# A nanobody interface with chromophore lyase CpcS/CpeS

The target is chromophore lyase CpcS/CpeS from Cyanophyceae.

Target sequence: MSDTPAFPPEEIGAFLRFCAGEWMSLRSEFALGEAEAAGHEAGEGDEWHSSERGELVVTFLEPAAGHGPGGLRVGPRNSPQRELHFSSDGRFSSGAAGTPAEATLLEGEWELWPDGSLELRLQQEGREVRERIWFTKPNLRLRSTVERQGDGSPERASFSSEIRRVSRPAAGS

Starting nanobody, numbered sequentially along its chain: QLQLVESGGGLVQAGGSMRLSCAASRNIALFYMGWHRQAPGKQRELVAKIATKSTNYADSVKGRFTISRDNTKNTVYLQMNSLKVEDTAVYYCAAESILGDSSYWGQGTQVTVSS

The predicted pose of the binder on its target:
């Protein structure tokens, strides 16, 4: 008998555990910058956006010494993985999986909003990425991103729809 | 989508030098960039990786290869010195988003080191 966890997850540790899985993903990207948008106005079909299918593998990482929310190992299947490590104070780090390379760590901020979405914010070289993640059903996850230039203007957006791969129904369909 | 195009490969004598370039279709500030290679009959292996100013190298190339990037040209380079026959491979440029949710690969450029 499977036990259905509370939905949606209401605290960061539970949210991260819910992210774990093998996700079949459809990702759409949109160019939002003036130069890129202008290049797509020629009426040549749907070239102002692109879509791709793939699989995203997400593993929950237990918190060190039992403290804090934990982390995620994330990457497309058969590709290098990144590790995100979350702290209770609203910060997270992003680094390469399997290497103790402190020189490659980046730090960002997270916030779990009252609407049940997790926001990740990270800046690099004057640019910012913001990502929102939320579940519409236990096995259906949505993600949106906006990349902003140094002046704060949006440059690119993406939207991903992800269905968790399951080998059998938990409820005995 | 991020498209990556490698160039600069070719034939070189052992002991020689070569520089590979990887041109990205858009700004790479929000990606970790890297070079991988695959020799005939071998698995693809990491050669070098660069974020902002930090770098990592495979032990087999440390001290001989240098990765660098020019964000104004959206280009990553691999300077390869003191080349050996064992460096013969197809070299691939790779990009990993800093959140880990996407990764992109170029089509590769052949490097052949002759003795």
């Amino acid at each position: 008998m499977s036990d259905t966890p509370a939905f949606p997850p209401e605290e960061i540790g539970a949210f991260l555990r819910f992210c774990a899985g093998e996700w079949m993903s459809l990702r759409s990207e949109f160019a939002l910058g003036e130069a890129e948008a202008a290049g797509h106005e020629a009426g040549e079909g749907d070239e102002w956006h692109s879509s791709e299918r793939g699989e995203l593998v997400v593993t929950f990482l237990e918190p060190a010494a039992g403290h804090g929310p934990g982390g995620l190992r994330v990457g497309p299947r058969n590709s290098p993985q990144r590790e995100l490590h979350f702290s209770s104070d609203g910060r997270f780090s992003s680094g390469a999986a399997g290497t103790p390379a402190e020189a490659t760590l980046l730090e960002g901020e997270w916030e779990l909003w009252p609407d049940g979405s997790l926001e990740l914010r990270l800046q690099q070289e004057g640019r910012e990425v913001r990502e929102r993640i939320w579940f519409t059903k236990p096995n259906l996850r949505l993600r949106s991103t906006v990349e902003r230039q140094g002046d704060g203007s949006p440059e690119r957006a993406s939207f991903s729809s992800e269905i968790r791969r399951v080998s059998r129904p938990a409820a005995g369909s | 989508q991020l498209q990556l195009v490698e160039s600069g490969g070719g034939l070189v004598q052992a002991g020689g030098s070569m520089r590979l370039s990887c041109a990205a279709s858009r700004n790479i500030a929000l990606f970790y960039m890297g070079w991988h290679r695959q020799a005939p009959g071998k698995q693809r292996e990491l050669v070098a990786k660069i974020a902002t100013k930090s770098t990592n190298y495979a032990d087999s190339v440390k001290g001989r290869f240098t990765i660098s990037r020019d964000n104004t040209k959206n280009t990553v380079y691999l300077q390869m010195n003191s080349l050996k026959v064992e460096d013969t491979a197809v070299y691939y440029c790779a990009a990993e988003s800093i959140l880990g949710d996407s990764s992109y690969w170029g089509q590769g450029t052949q490097v052949t080191v002759s003795s």

All structures and outcomes described here come from computation, and none has been measured experimentally.

## CDR1 and the strands around target Glu147

Trial 1 makes the swap R26S, and the complex is predicted to hold together far less tightly than with the starting design. Binder Arg26, in CDR1, forms a salt bridge with target Glu147 and rests against target Arg156 despite their like charges. The serine variant cannot be placed reliably, which suggests that the long, charged side chain helps anchor the loop. Arg26 stays.

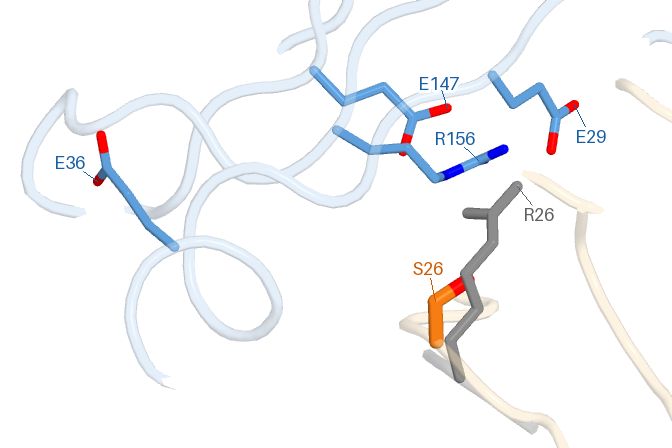
R26S near target Glu147 and Arg156, with the old side chain in gray, the new one in orange and target residues in blue. Throughout, dashed lines are the polar contacts of just the one model drawn; the text counts only contacts that most of the models share.

In trial 2, I'd call L30F/Y32F a predicted winner for binding. In CDR1, Leu30 touches target Arg127 and Glu147, whereas Phe30 also reaches Leu122, Gln123, Gln124, Glu128 and Val129. Binder Phe32 gives up the tyrosine's hydrogen bonds but still lies against target Arg82 and Leu106, while CDR3 loses contact with target Val129. The broader packing of Phe30 plausibly outweighs these losses, although neither swap is tested alone. Both are carried forward.

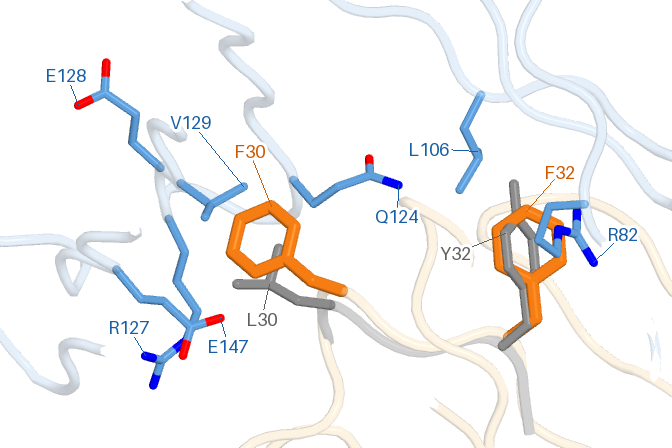
L30F/Y32F with target Arg82, Leu106, Arg127, Val129 and Glu147.

## CDR3 and the surface around target Arg82

Trial 3 tests G100I, and predicted binding strength seems far lower than for the best design so far. Binder Gly100 shares a backbone hydrogen bond with target Gly75. Isoleucine loses it and only grazes target Arg82, Glu131 and Arg143, and new hydrogen bonds elsewhere do not compensate. CDR3 may need glycine's small size or backbone freedom here, and Gly100 stays.

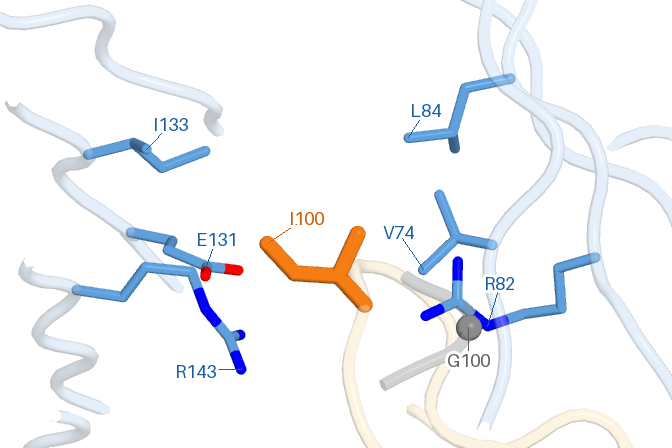
G100I among target Val74, Arg82, Glu131 and Arg143.

The binder of trial 4 carries E96I/L99N and is expected to fall far short of the best design so far. The swaps remove binder Glu96, which pairs with target Arg82, and put a polar amide where binder Leu99 meets target Phe92, Leu122 and Glu131. No dependable binding arrangement emerges. Either the lost charge or the lost nonpolar surface could be responsible, and both swaps are dropped.

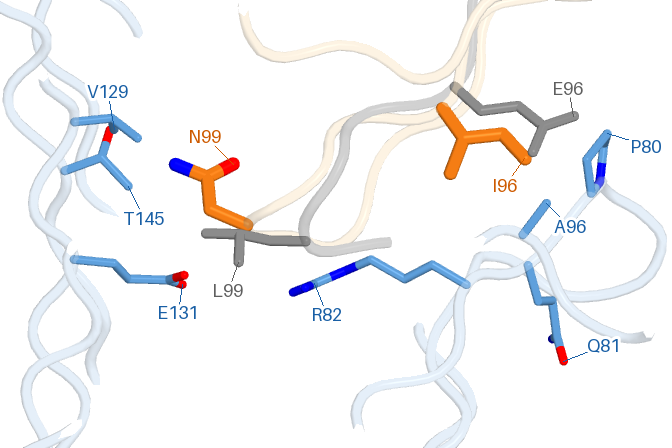
E96I/L99N near target Pro80, Arg82, Val129 and Glu131.

## The faces of CDR1 and CDR3

Trial 5, A29I/F30Y, is flagged for a possible large loss of predicted affinity. Binder Ala29 only brushes target Gln124, Glu125 and Arg127, while Phe30 is closely surrounded by target residues. A bulkier neighbor or an added ring hydroxyl might disturb that fit, but the variant's placement is too uncertain to tell. Neither is kept.

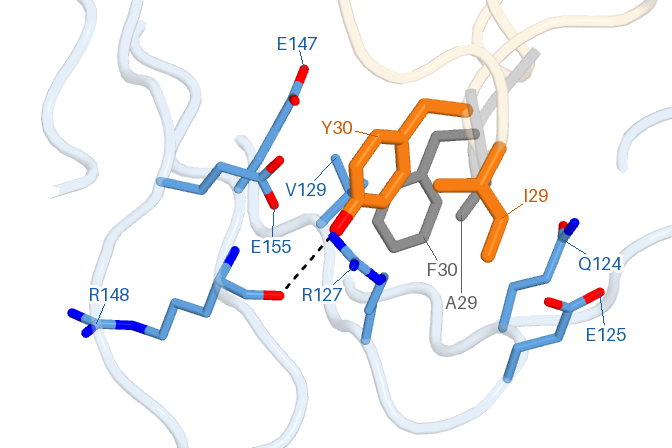
A29I/F30Y with target Gln124, Glu125, Arg127 and Glu147.

With N27D/E96H, in trial 6, the modelled complex is far weaker than that of the best design so far. Binder Asp27 turns a hydrogen bond with target Arg127 into a salt bridge, but also approaches the like-charged target Glu155. Binder His96 keeps contact with target Pro80 and loses the salt bridge to Arg82. The new ion pair apparently cannot offset the repulsion and the lost one, and the variant is set aside.

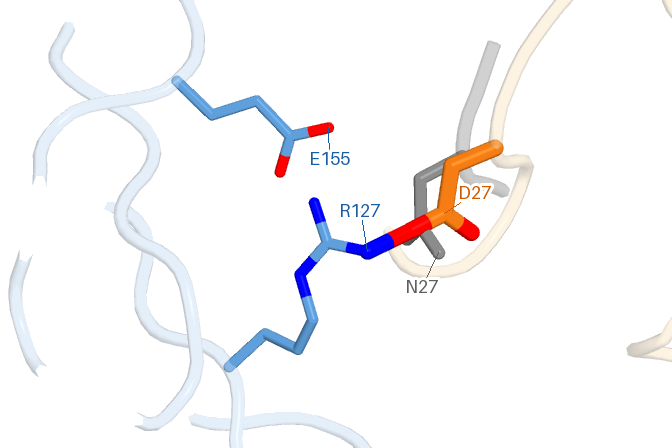
N27D with target Arg127 and Glu155.

I'd call L99S/S102K, trial 7, a heavy loser for predicted binding. Serine shrinks the nonpolar side chain that meets target Phe92 and Leu122. Lysine adds a positive charge where binder Ser102 skims target Arg27 and Pro76. Lost packing and charge repulsion are both plausible causes, but there is no trustworthy model of the complex to separate them. Both swaps are discarded.

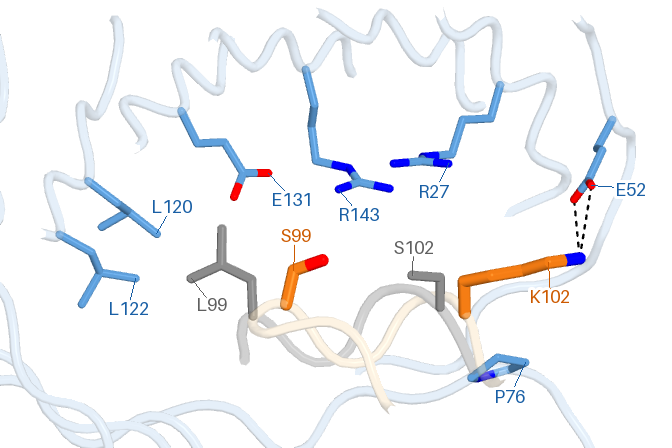
L99S/S102K near target Arg27, Pro76, Leu122 and Glu131.

For A29Q/S102T, in trial 8, computed binding strength seems lower than for the best design so far. Both positions start with only glancing contact, and now binder Gln29 leans on target Arg127 and binder Thr102 on target Arg27. However, binder Asn27 loses its packing against target Arg127, and Phe30 loses target Gln123. The new contacts may come at the expense of established ones, and the swaps are not retained.

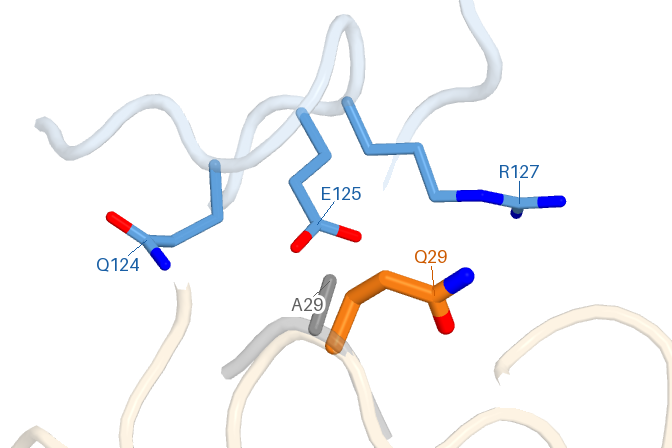
A29Q beside target Gln124, Glu125 and Arg127.

Carrying N27R/G100R, the binder of trial 9 is predicted to underperform the best design so far by a wide margin. Binder Asn27 had a hydrogen bond to target Arg127, and Gly100 one to target Gly75. Two large cations now face an arginine-rich surface, so repulsion or crowding may explain why the variant finds no convincing position. Neither swap goes forward.

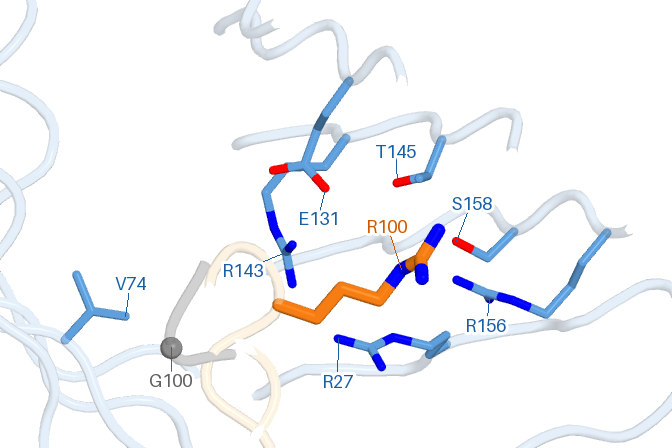
G100R laid onto the earlier design's pose, near target Arg27, Glu131, Arg143 and Arg156.

The flag on F30K, trial 10, is a possible steep drop in computed affinity. Binder Phe30 spreads its ring across target Leu122, Arg127, Val129 and their neighbors, and with lysine the binding geometry becomes uncertain. Although target Glu147 offers a potential charge partner, this single swap suggests that broad nonpolar packing matters more here. Phe30 remains.

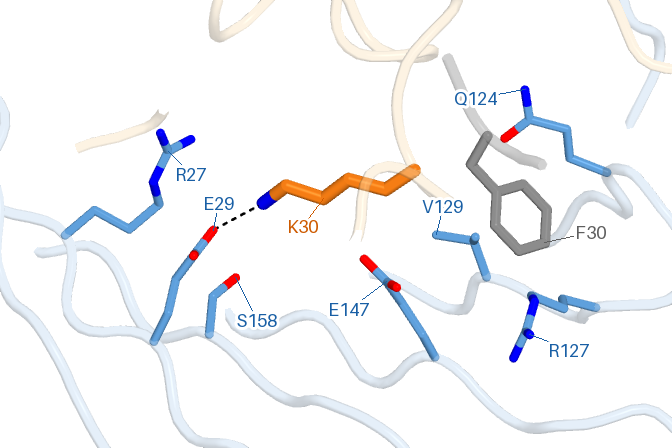
F30K with target Gln124, Arg127, Val129 and Glu147.

## The patch around target Phe92 and Leu122

Trial 11 introduces I98W, and the complex is predicted to be tighter than with the best design so far. In CDR3, Ile98 contacts target Leu106 and Leu122. Tryptophan keeps the backbone hydrogen bond to target Ser94 and covers Phe92, Leu120, Leu122, Val129 and Glu131. Binder Leu99 relinquishes target Phe92 and Leu122, while binder Ser102 gains a hydrogen bond to target Arg27. The large indole probably fills this mostly hydrophobic patch more completely, and Trp98 is adopted.

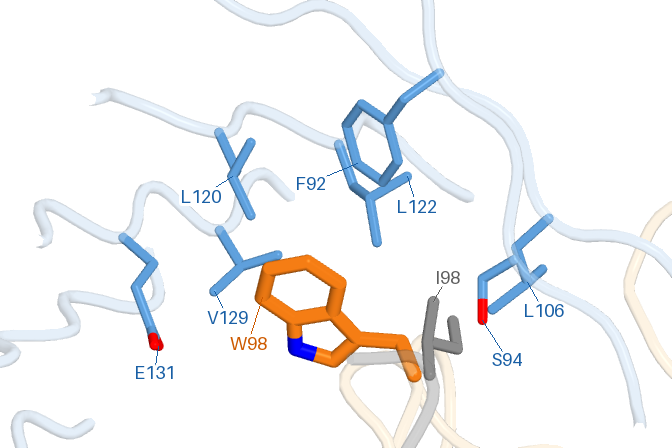
I98W with target Phe92, Ser94, Leu120, Leu122 and Val129.

## CDR2 and the latter half of CDR3

In trial 12, I'd call K53G/S103F a winner for modelled binding. Position 53, in CDR2, has no lasting target contact as either lysine or glycine. In CDR3, Ser103 scarcely reaches target Ser79, whereas Phe103 sits against both Ser79 and Pro80. Aromatic rings pack well on proline, which offers an explanation, though an indirect contribution from Gly53 cannot be excluded. Both swaps are kept.

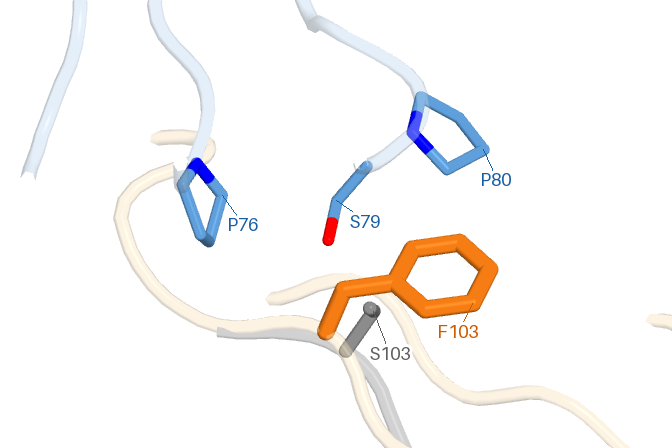
S103F beside target Pro76, Ser79 and Pro80.

Expected binding strength for A51S/T52S, trial 13, seems level with the best design so far. Binder position 51 touches target Leu106 with either side chain. Binder Ser52 keeps threonine's hydrogen bond to target Gln124, but loses the packing there and the bond to Glu125. This part of CDR2 appears to tolerate small changes, and the best design so far stands.

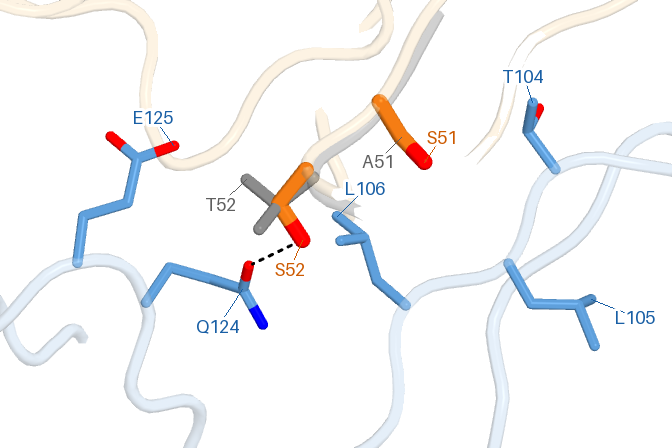
A51S/T52S with target Leu106, Gln124 and Glu125.

The trial 14 binder, carrying N27W/G100V, is computed to bind far more weakly than the best design so far. Binder Trp27 lies on target Glu125 and Arg127 without asparagine's hydrogen bond. Gly100 by now makes only light contact with target Leu56, Val74, Gly75, Pro76 and Arg82, and valine retains just the last. The salt bridge from framework Arg69 to target Glu125 also disappears. Either swap could be at fault, and both are dropped.

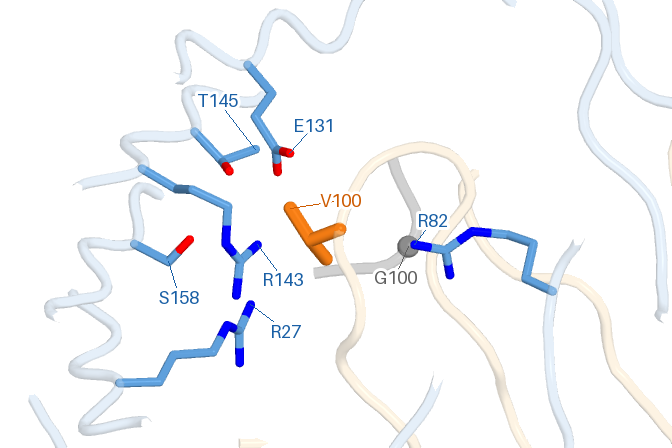
G100V near target Arg27, Arg82, Glu131 and Arg143, with the old binder laid onto the new pose.

Trial 15, T52L/F103Y, is flagged as possibly making no difference to predicted affinity. Binder Leu52 still touches target Gln124 but loses both of threonine's hydrogen bonds, and Tyr103 covers target Ser79 and Pro80 as phenylalanine does. Unless the two effects cancel, those bonds seem dispensable and either ring serves. The best design so far is unchanged.

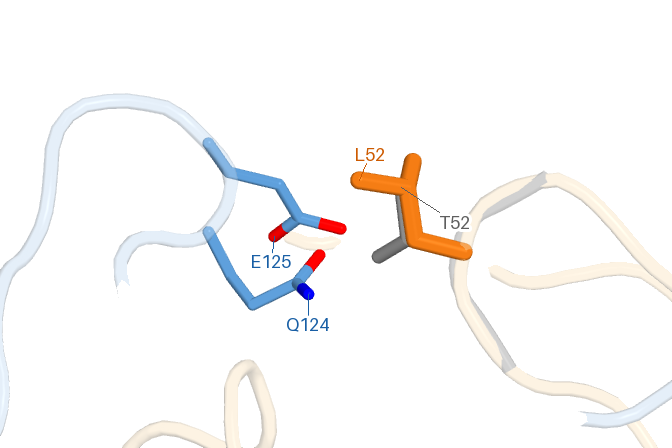
T52L beside target Gln124 and Glu125.

With G100D, in trial 16, the complex is predicted to be far less tight than with the best design so far. In place of glycine's light contacts, binder Asp100 forms a salt bridge to target Arg27 but sits near the like-charged target Glu29. In CDR1, Arg26 loses its bridge to target Glu147, and Phe32 loses target Ser94 and Leu105. Accommodating the side chain seems to disturb distant parts of the interface, and glycine stays.

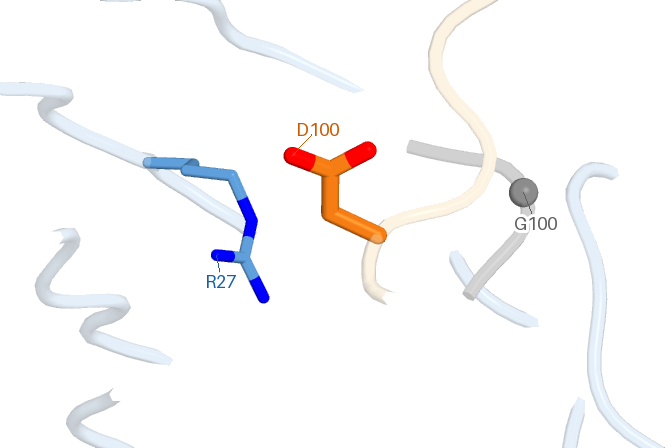
G100D with target Arg27, the old binder laid onto the new pose.

## The interface as a whole

The best design overall comes from trial 12. It carries L30F/Y32F/K53G/I98W/S103F and is predicted to bind far better than the starting nanobody, with a confidently modelled interface.

Final sequence: QLQLVESGGGLVQAGGSMRLSCAASRNIAFFFMGWHRQAPGKQRELVAKIATGSTNYADSVKGRFTISRDNTKNTVYLQMNSLKVEDTAVYYCAAESWLGDSFYWGQGTQVTVSS

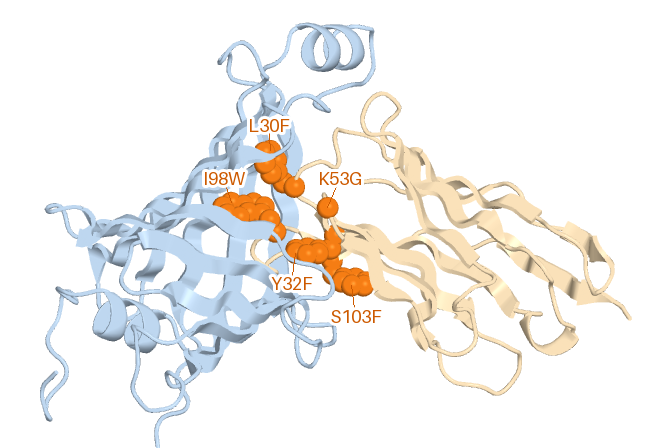
The final complex, with the target in pale blue, the binder in pale orange and side chains that differ from the start as orange spheres.

The predictions favor aromatic packing by the binder: Phe30 against the target strands bearing Leu122 and Val129, and Trp98 on the patch around target Phe92 and Leu120. Rings at binder positions 32 and 103, against target Leu106 and Pro80 respectively, also appear suitable, though the evidence comes from paired swaps.

Around these rings, the models favor complementary polar groups. Binder Arg26 pairs with target Glu147, binder Glu96 with target Arg82, and binder Asn27 with target Arg127, although only Arg26 is tested alone. Binder Asp101, never varied, bridges to target Arg27 and Arg143. CDR2 positions 51 and 52 seem more permissive.

The predictions argue against shortening binder Arg26 to serine, placing lysine at position 30 and, less certainly, making Leu99 polar. Most consistently, they favor glycine at binder position 100, where every variant with a side chain fares far worse, even one that gains a salt bridge there.